# Designing a minibinder against a lipopolysaccharide-assembly protein

How does a small helical protein grip a surface where oily and charged side chains lie side by side? Covering the oily ones is favorable, but burying a charge without a partner is costly. That was the problem posed by this target, a lipopolysaccharide-assembly protein from Bacteroidota, or possibly one domain of it.

Target sequence: MLLIATSCSVKYSFTGASISPDIKTFSVAYIDNQAPTKQATLSDVFTEGLKEKLRTGTGLSMVTSFGDLQFEGAIVEYATNYLGVTASQQAASNRLTITVKILFTNTKEPTKNFEKRFSRYYDFDATQNLSTIETAAIKQISDQIIEDIFLEAVANW

Starting binder: SLLNEVYMLIVELFEKARKLKKKYPKNEEVIELIEAAKEVVEEFQKEEGPSEEELEAYKIAFKAFLKEMDELEKKLQ

Structure prediction before any mutation:
Amino acid sequence: MLLIATSCSVKYSFTGASISPDIKTFSVAYIDNQAPTKQATLSDVFTEGLKEKLRTGTGLSMVTSFGDLQFEGAIVEYATNYLGVTASQQAASNRLTITVKILFTNTKEPTKNFEKRFSRYYDFDATQNLSTIETAAIKQISDQIIEDIFLEAVANW
Amino acid sequence: SLLNEVYMLIVELFEKARKLKKKYPKNEEVIELIEAAKEVVEEFQKEEGPSEEELEAYKIAFKAFLKEMDELEKKLQ
Repeated sequence: MLLIATSCSVKYSFTGASISPDIKTFSVAYIDNQAPTKQATLSDVFTEGLKEKLRTGTGLSMVTSFGDLQFEGAIVEYATNYLGVTASQQAASNRLTITVKILFTNTKEPTKNFEKRFSRYYDFDATQNLSTIETAAIKQISDQIIEDIFLEAVANW
Repeated sequence: SLLNEVYMLIVELFEKARKLKKKYPKNEEVIELIEAAKEVVEEFQKEEGPSEEELEAYKIAFKAFLKEMDELEKKLQ
């Protein structure tokens, strides 16, 4: 009860305590859409979202390229799949799945480098057109994937 | 959303675990608690779309870890 109220109203200031003091900058290359289906805004939404999360979450300075931390990658999946129809043919759902492949380089600690796929989805009523919910779904999925990337790159137990 | 709540708990868990580890780096109870929490976080990260029921379970588990870390910190002073 008290924890929920505290979490909702407190702005998180995450200093990136696992980041080496030698790391001062980061760069994010444009995350191009290489999925078979080309959605018009996804690359911009994702790339700008990732930049903002890193700017606010690490306190590092962003540079155009060759940052101390380097994020590169591509969107490799943007797909809608039918999940099923109930026995009564009610409440059928579709699933939008987005997958992003990230190449992360820590130029000061190469053992922390990775190349990894990050995937999240958004389920919606099968009677809705994707175009109706697409902007919200893209934002929600992108934010989730960006959180996953942030944890992987800068979180250390 | 429920998923966002789980992410917020994981961030809190990382911060608390790091503080415990820094203060008591060789304490076996601290090491074991952090490893247990790490295993559950890794399990969550492998799931692309956990159900609402699974998300509630993760939320309960992460809150329990946070409580255990607080209790352990009090014990160790």

All structures and binding outcomes here were computed, and none came from an experiment. Each variant was built on, and compared with, the best design so far, called the reference.

1. K38W replaced a lysine in the binder's second helix that rested against target Trp157. By the model, the variant was less likely to bind, and it was dropped. It had no reliable pose; perhaps the bulky ring crowded the target's tryptophan.

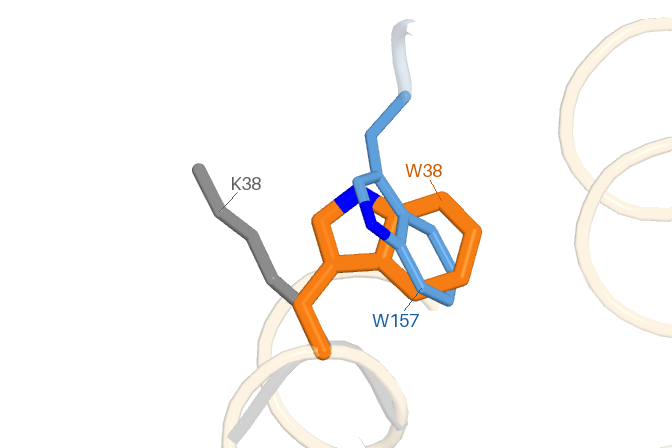
K38W laid onto the earlier pose near target Trp157, with the old side chain gray, the new one orange and target residues blue. Throughout, dashed lines are the polar contacts of just the one model drawn; only those that persist from model to model count as bonds in the text.

2. Y7F removed the hydroxyl from a first-helix tyrosine that hydrogen-bonded to target Arg120 and Asp148 and touched Glu147 and Leu151. Predicted binding became less likely, so the reference stood. No dependable pose emerged, suggesting that the starting design relied on those hydrogen bonds.

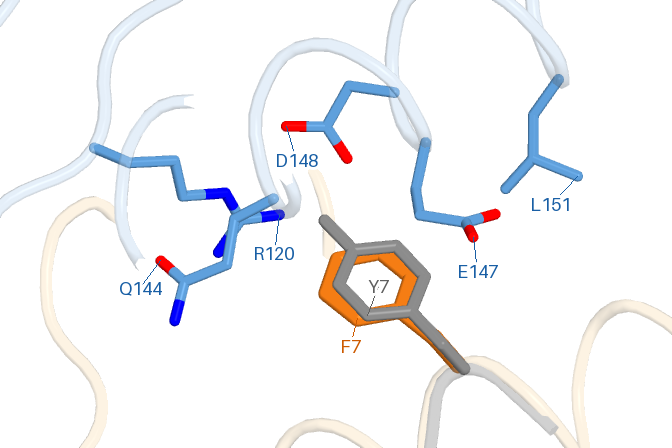
Y7F laid onto the earlier pose, with target Arg120, Glu147, Asp148 and Leu151.

3. Y7D put aspartate at that same position, while E15I replaced a first-helix glutamate touching target Phe14. The model judged the pair less likely to bind and could not place it with confidence. Target Glu147 and Asp148 may have repelled the aspartate, but neither change was tested alone.

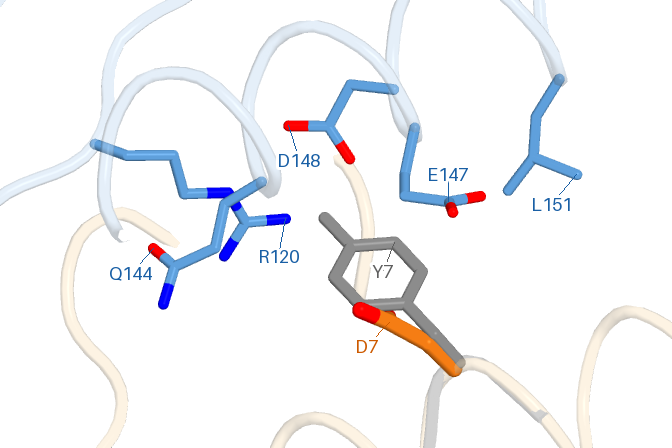
Y7D laid onto the earlier pose, with target Arg120, Glu147 and Asp148.

4. F14M exchanged a first-helix phenylalanine lying against target Ala155 and Trp157. This variant was more likely to bind, by the model, and became the reference. Methionine kept both partners and added target Asn156, possibly because a flexible chain followed the surface better than a rigid ring.

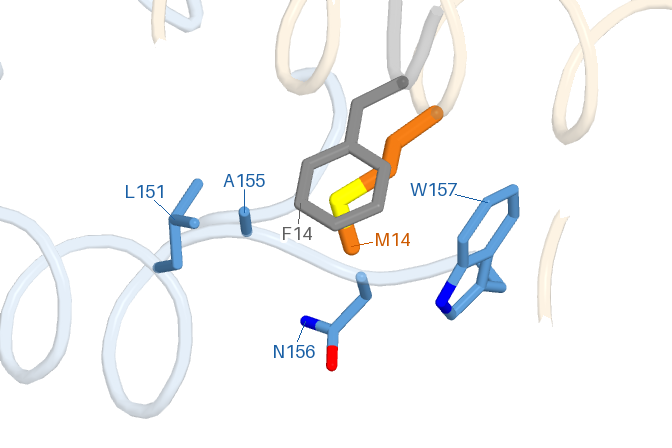
F14M with target Leu151, Ala155, Asn156 and Trp157.

5. Y7F again removed the hydroxyl facing target Arg120 and Asp148, now alongside R18H. Binder Arg18, in the first helix, had bonded to target Ala17's backbone and touched Ser18, Asn156 and Trp157. The modelled chance of binding was about the same, and the reference stayed. Binder Phe7 lost the hydrogen bonds, His18 bonded to target Trp157's backbone, Val11 reached target Phe150, and Leu13 left Trp157. Since Y7F alone had hurt, histidine or the inherited Met14 may have compensated.

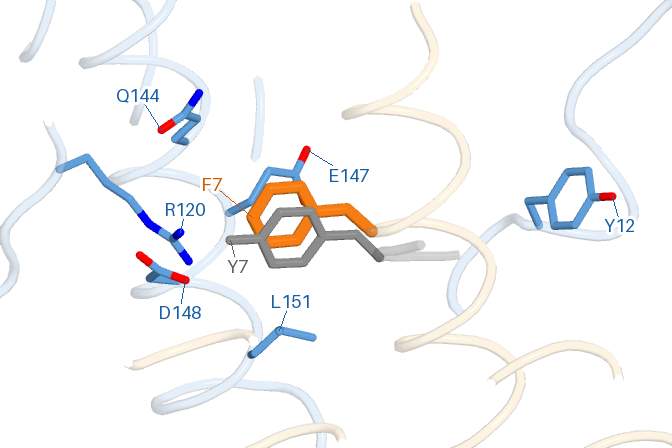
Y7F with target Arg120, Glu147, Asp148 and Leu151.

6. V11N placed an amide where a first-helix valine met target Phe14. The variant came out less likely to bind in the model, with no trustworthy pose. Asparagine probably suited this oily contact poorly, and it also tends to destabilize helices.

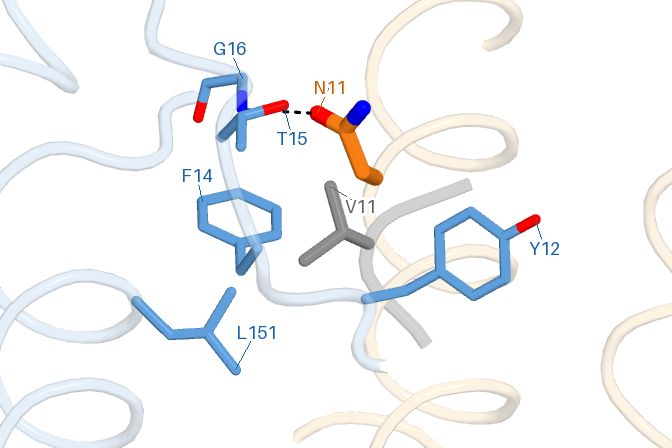
V11N with target Tyr12, Phe14 and Leu151.

7. K21V shortened a first-helix lysine that only grazed target Trp157. Predicted binding was essentially unchanged, and the change was not kept. The new valine made no lasting contact, though binder Val11 gained one with target Ala155. Position 21 seemed peripheral.

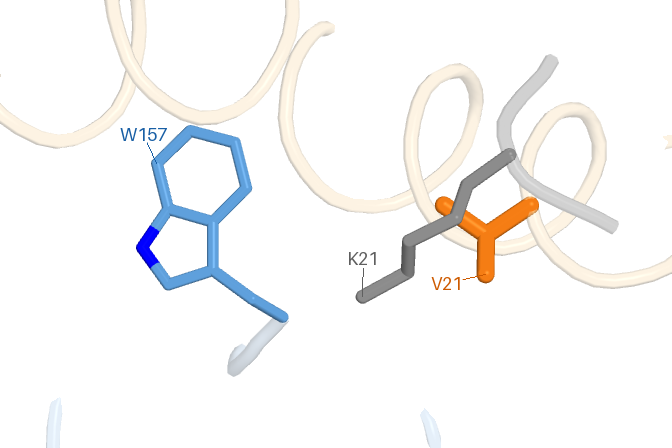
K21V with target Trp157.

8. A37G removed a second-helix methyl group that sat against target Trp157. The model found binding about as likely as before, so alanine stayed. Glycine scarcely reached the tryptophan, implying that the methyl contributed little.

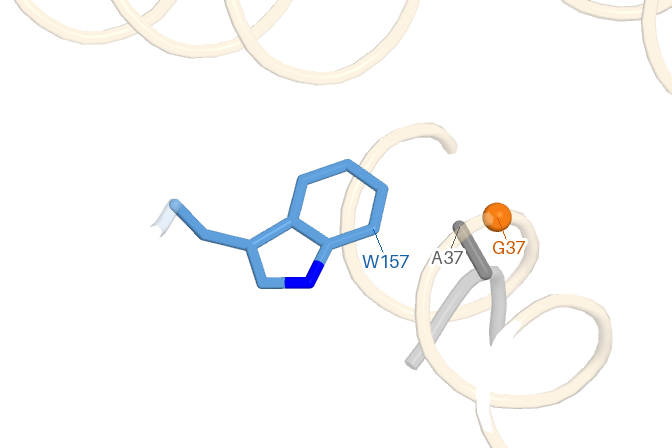
A37G with target Trp157.

9. R18I and A37L altered two binder residues touching target Trp157; the arginine also met target Ser18 and Asn156 and bonded to Ala17's backbone. The variant was far less likely to bind, by the model, and lacked a credible pose. Lost polar contacts, crowding by leucine, or both could have been responsible.

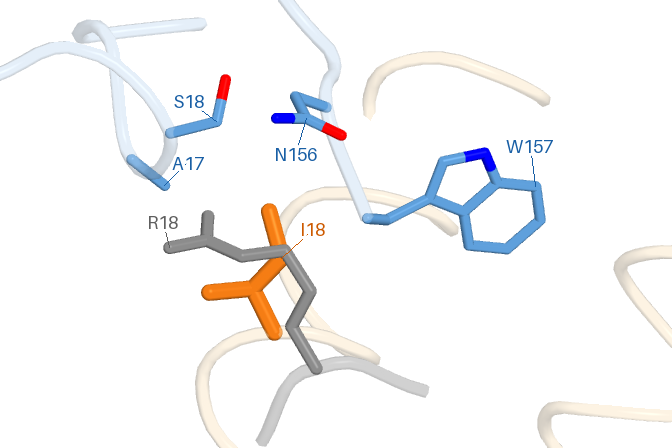
R18I with target Ala17, Ser18, Asn156 and Trp157.

10. M8Q replaced a first-helix methionine touching target Tyr12. E48G replaced a loop glutamate that lay against target Ser119 and Tyr121, bonding backbone to backbone with the latter. Together they raised the predicted likelihood of binding and were carried forward. Binder Gln8 had no stable partner, Gly48 brushed target Arg120, Tyr121 and Gln144, and binder Phe44's backbone gained a hydrogen bond to Arg120. Glycine may have let the loop settle differently, although the credit could not be divided.

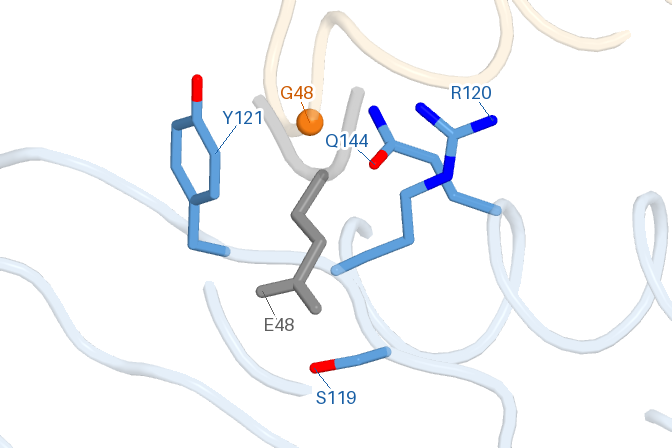
E48G with target Ser119, Arg120, Tyr121 and Gln144.

11. L13R introduced a charge where a first-helix leucine leaned on target Trp157. Binding became far less likely in the model, which found no convincing pose. Arginine plausibly disrupted oily packing around the tryptophan or between the binder's helices.

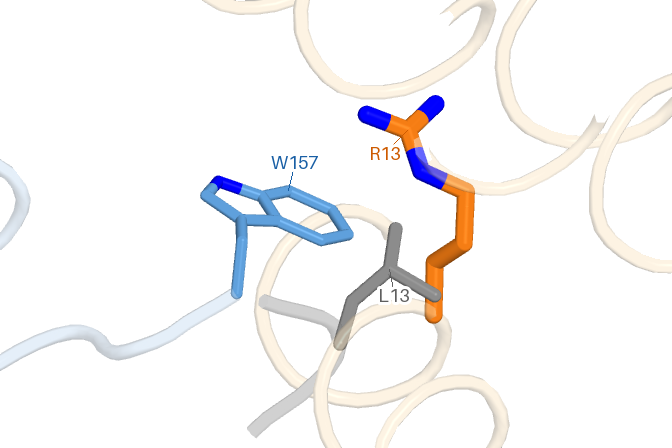
L13R with target Trp157.

12. L3M changed a first-helix leucine touching target Gln144, and G49Q changed a loop glycine that skimmed target Tyr121 and Gln144. The model rated this variant more likely to bind, making it the reference. Binder Met3 stayed on Gln144, while Gln49 lay against target Tyr122 and bonded to Asp123's backbone. Binder Met14 also reached target Leu151, and Arg18 bonded to target Ala155's backbone. A better hold on the target's strand was a plausible cause, but neither change was isolated.

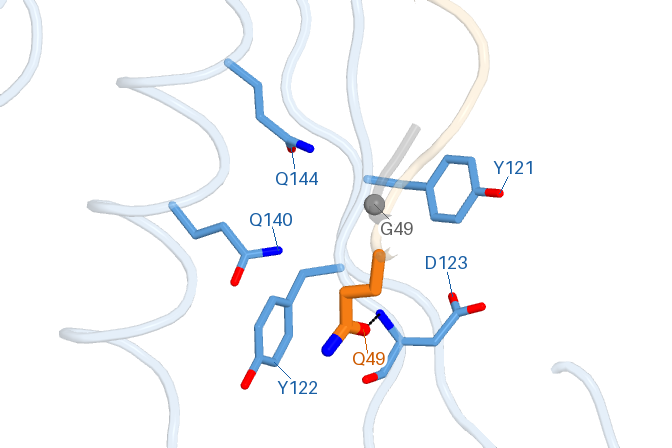
G49Q with target Tyr121, Tyr122, Asp123 and Gln144.

13. Y7F was paired with F44Y. Binder Tyr7 had bonded to target Arg120, Asp148 and Gln144's backbone while touching Glu147 and Leu151; Phe44, in the second helix, had only glanced off Arg120. By the model, binding was more likely, and both changes were kept. Phe7 nestled against target Lys53, Glu147, Phe150 and Leu151. The backbones of binder Tyr44 and Lys46 bonded to target Arg120 and Tyr121, respectively, and Met3 added target Asp143 and Glu147. With other groups holding the strand, position 7 may no longer have needed its hydroxyl, though each change's share remained unknown.

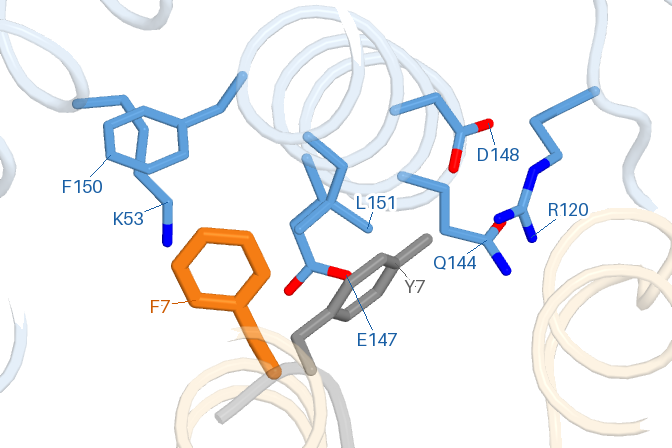
Y7F with target Lys53, Arg120, Glu147, Phe150 and Leu151.

14. R18M and K38T replaced two positive binder residues touching target Trp157; the arginine also met target Ser18 and bonded to the backbones of Ala155 and Asn156. The computed likelihood of binding fell. Met18 touched target Ala17 and Ser18 without those bonds, and Thr38 hardly reached Trp157. Binder Glu15 gained contacts with target Phe14 and Thr15, but Met3 and Lys46 lost their recent gains. A looser hold on the target's tail may have outweighed the additions.

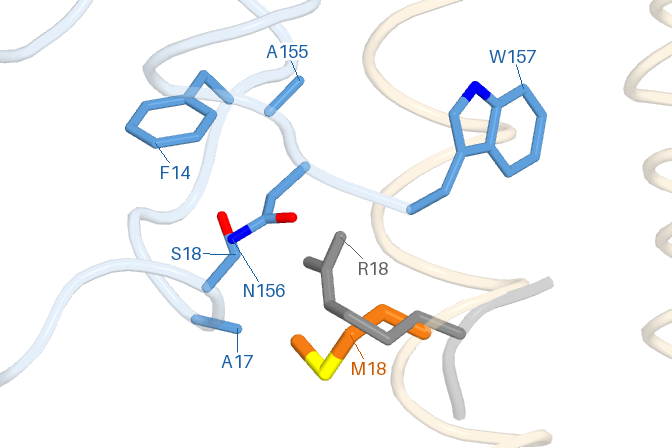
R18M with target Ala17, Ser18, Ala155, Asn156 and Trp157.

15. V11T altered a binder valine lightly touching target Phe150 and Leu151, while K38F replaced the lysine against target Trp157. This pair was far less likely to bind, according to the model. Both new residues kept the old contacts, but binder Lys46 lost its bond to target Tyr121 and Gln49 left target Gln140. The contacts did not readily explain so large a drop.

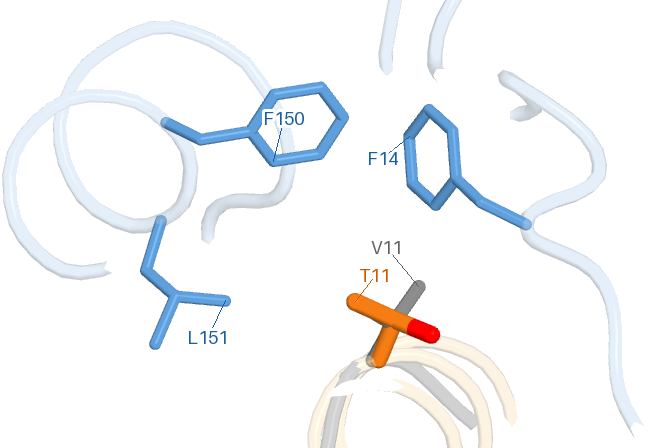
V11T with target Phe14, Phe150 and Leu151.

16. F7N removed the binder's ring from target Lys53, Glu147, Phe150 and Leu151, and Q8K changed a glutamine with no regular partner. The model made binding far less likely. Asn7 retained only Glu147, and Lys8 found no steady contact. Binder Met3 left target Glu147, while Gln45 and Lys46 lost bonds to target Asp148 and Tyr121. Losing the ring seemed the likelier cause, though the added charge could have contributed.

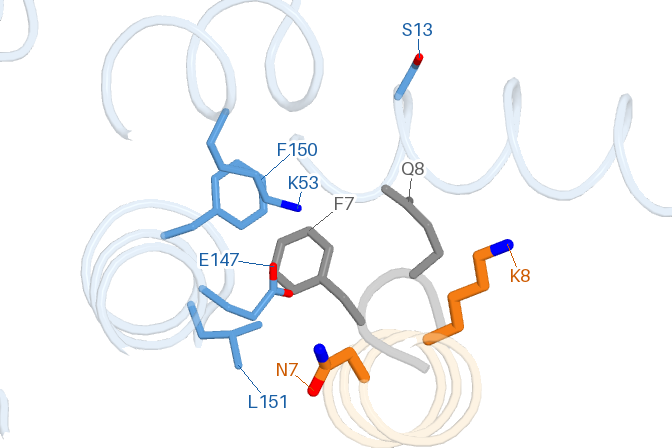
F7N and Q8K with target Lys53, Glu147, Phe150 and Leu151.

17. M14I put a branched side chain where binder methionine touched target Leu151, Ala155, Asn156 and Trp157. The predicted chance of binding held level, so methionine remained. Isoleucine kept all but Leu151. Binder Glu15 and Ile34 reached target Phe14 and Trp157, respectively, while Lys46 lost its bond to target Tyr121. Gains and losses apparently balanced.

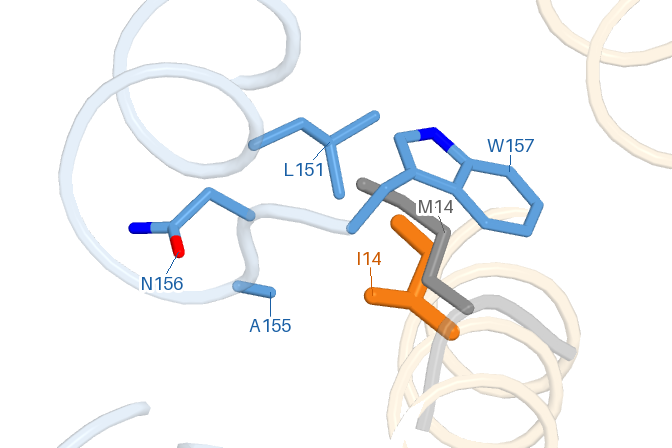
M14I with target Leu151, Ala155, Asn156 and Trp157.

The best design was variant 13, carrying L3M, Y7F, M8Q, F14M, F44Y, E48G and G49Q. By the model, it was far more likely to bind than the starting design, and its interface was predicted with confidence.

Final binder: SLMNEVFQLIVELMEKARKLKKKYPKNEEVIELIEAAKEVVEEYQKEGQPSEEELEAYKIAFKAFLKEMDELEKKLQ

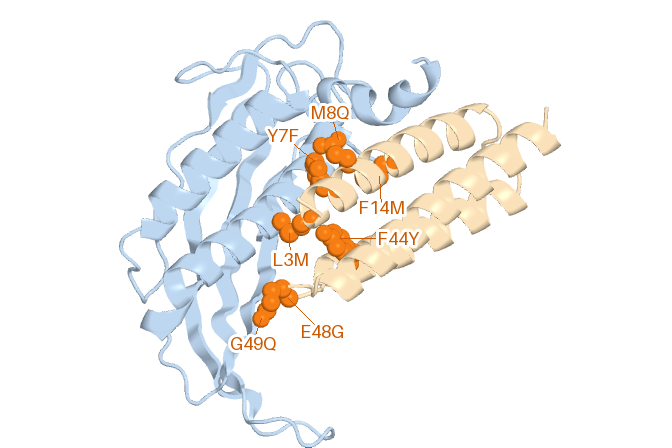
The final complex, with the target pale blue, the binder pale orange and side chains that differ from the start as orange spheres.

The predictions favored a binder that held three parts of this target. Around target Trp157, they favored a close-fitting cradle of binder Met14, Ala17, Arg18, Ala37, Lys38 and Val41. Position 14 suited a nonaromatic oily residue, either methionine or isoleucine, and position 37 accepted alanine or glycine. At position 18, arginine and histidine could both hydrogen-bond to the target's backbone, whereas variants with oily replacements fared worse, always alongside a second change.

Along the target helix bearing Glu147 and Leu151, the predictions favored hydrophobic residues at binder positions 3 and 10 and an aromatic ring at 7. Whether that ring could spare its hydroxyl depended on the rest of the design. Along the target strand from Arg120 to Asp123, they favored backbone hydrogen bonds from binder residues 44 to 48, with glycine at 48. The side chains of binder Gln45 and Gln49 added bonds to target Asp148 and the backbone of Asp123.

The predictions disfavored variants with small polar residues at binder positions 7 or 11, arginine at 13, leucine at 37, or any tested replacement for Lys38. Of those changes, only V11N, L13R and K38W were tried alone, making them the clearest ones to avoid.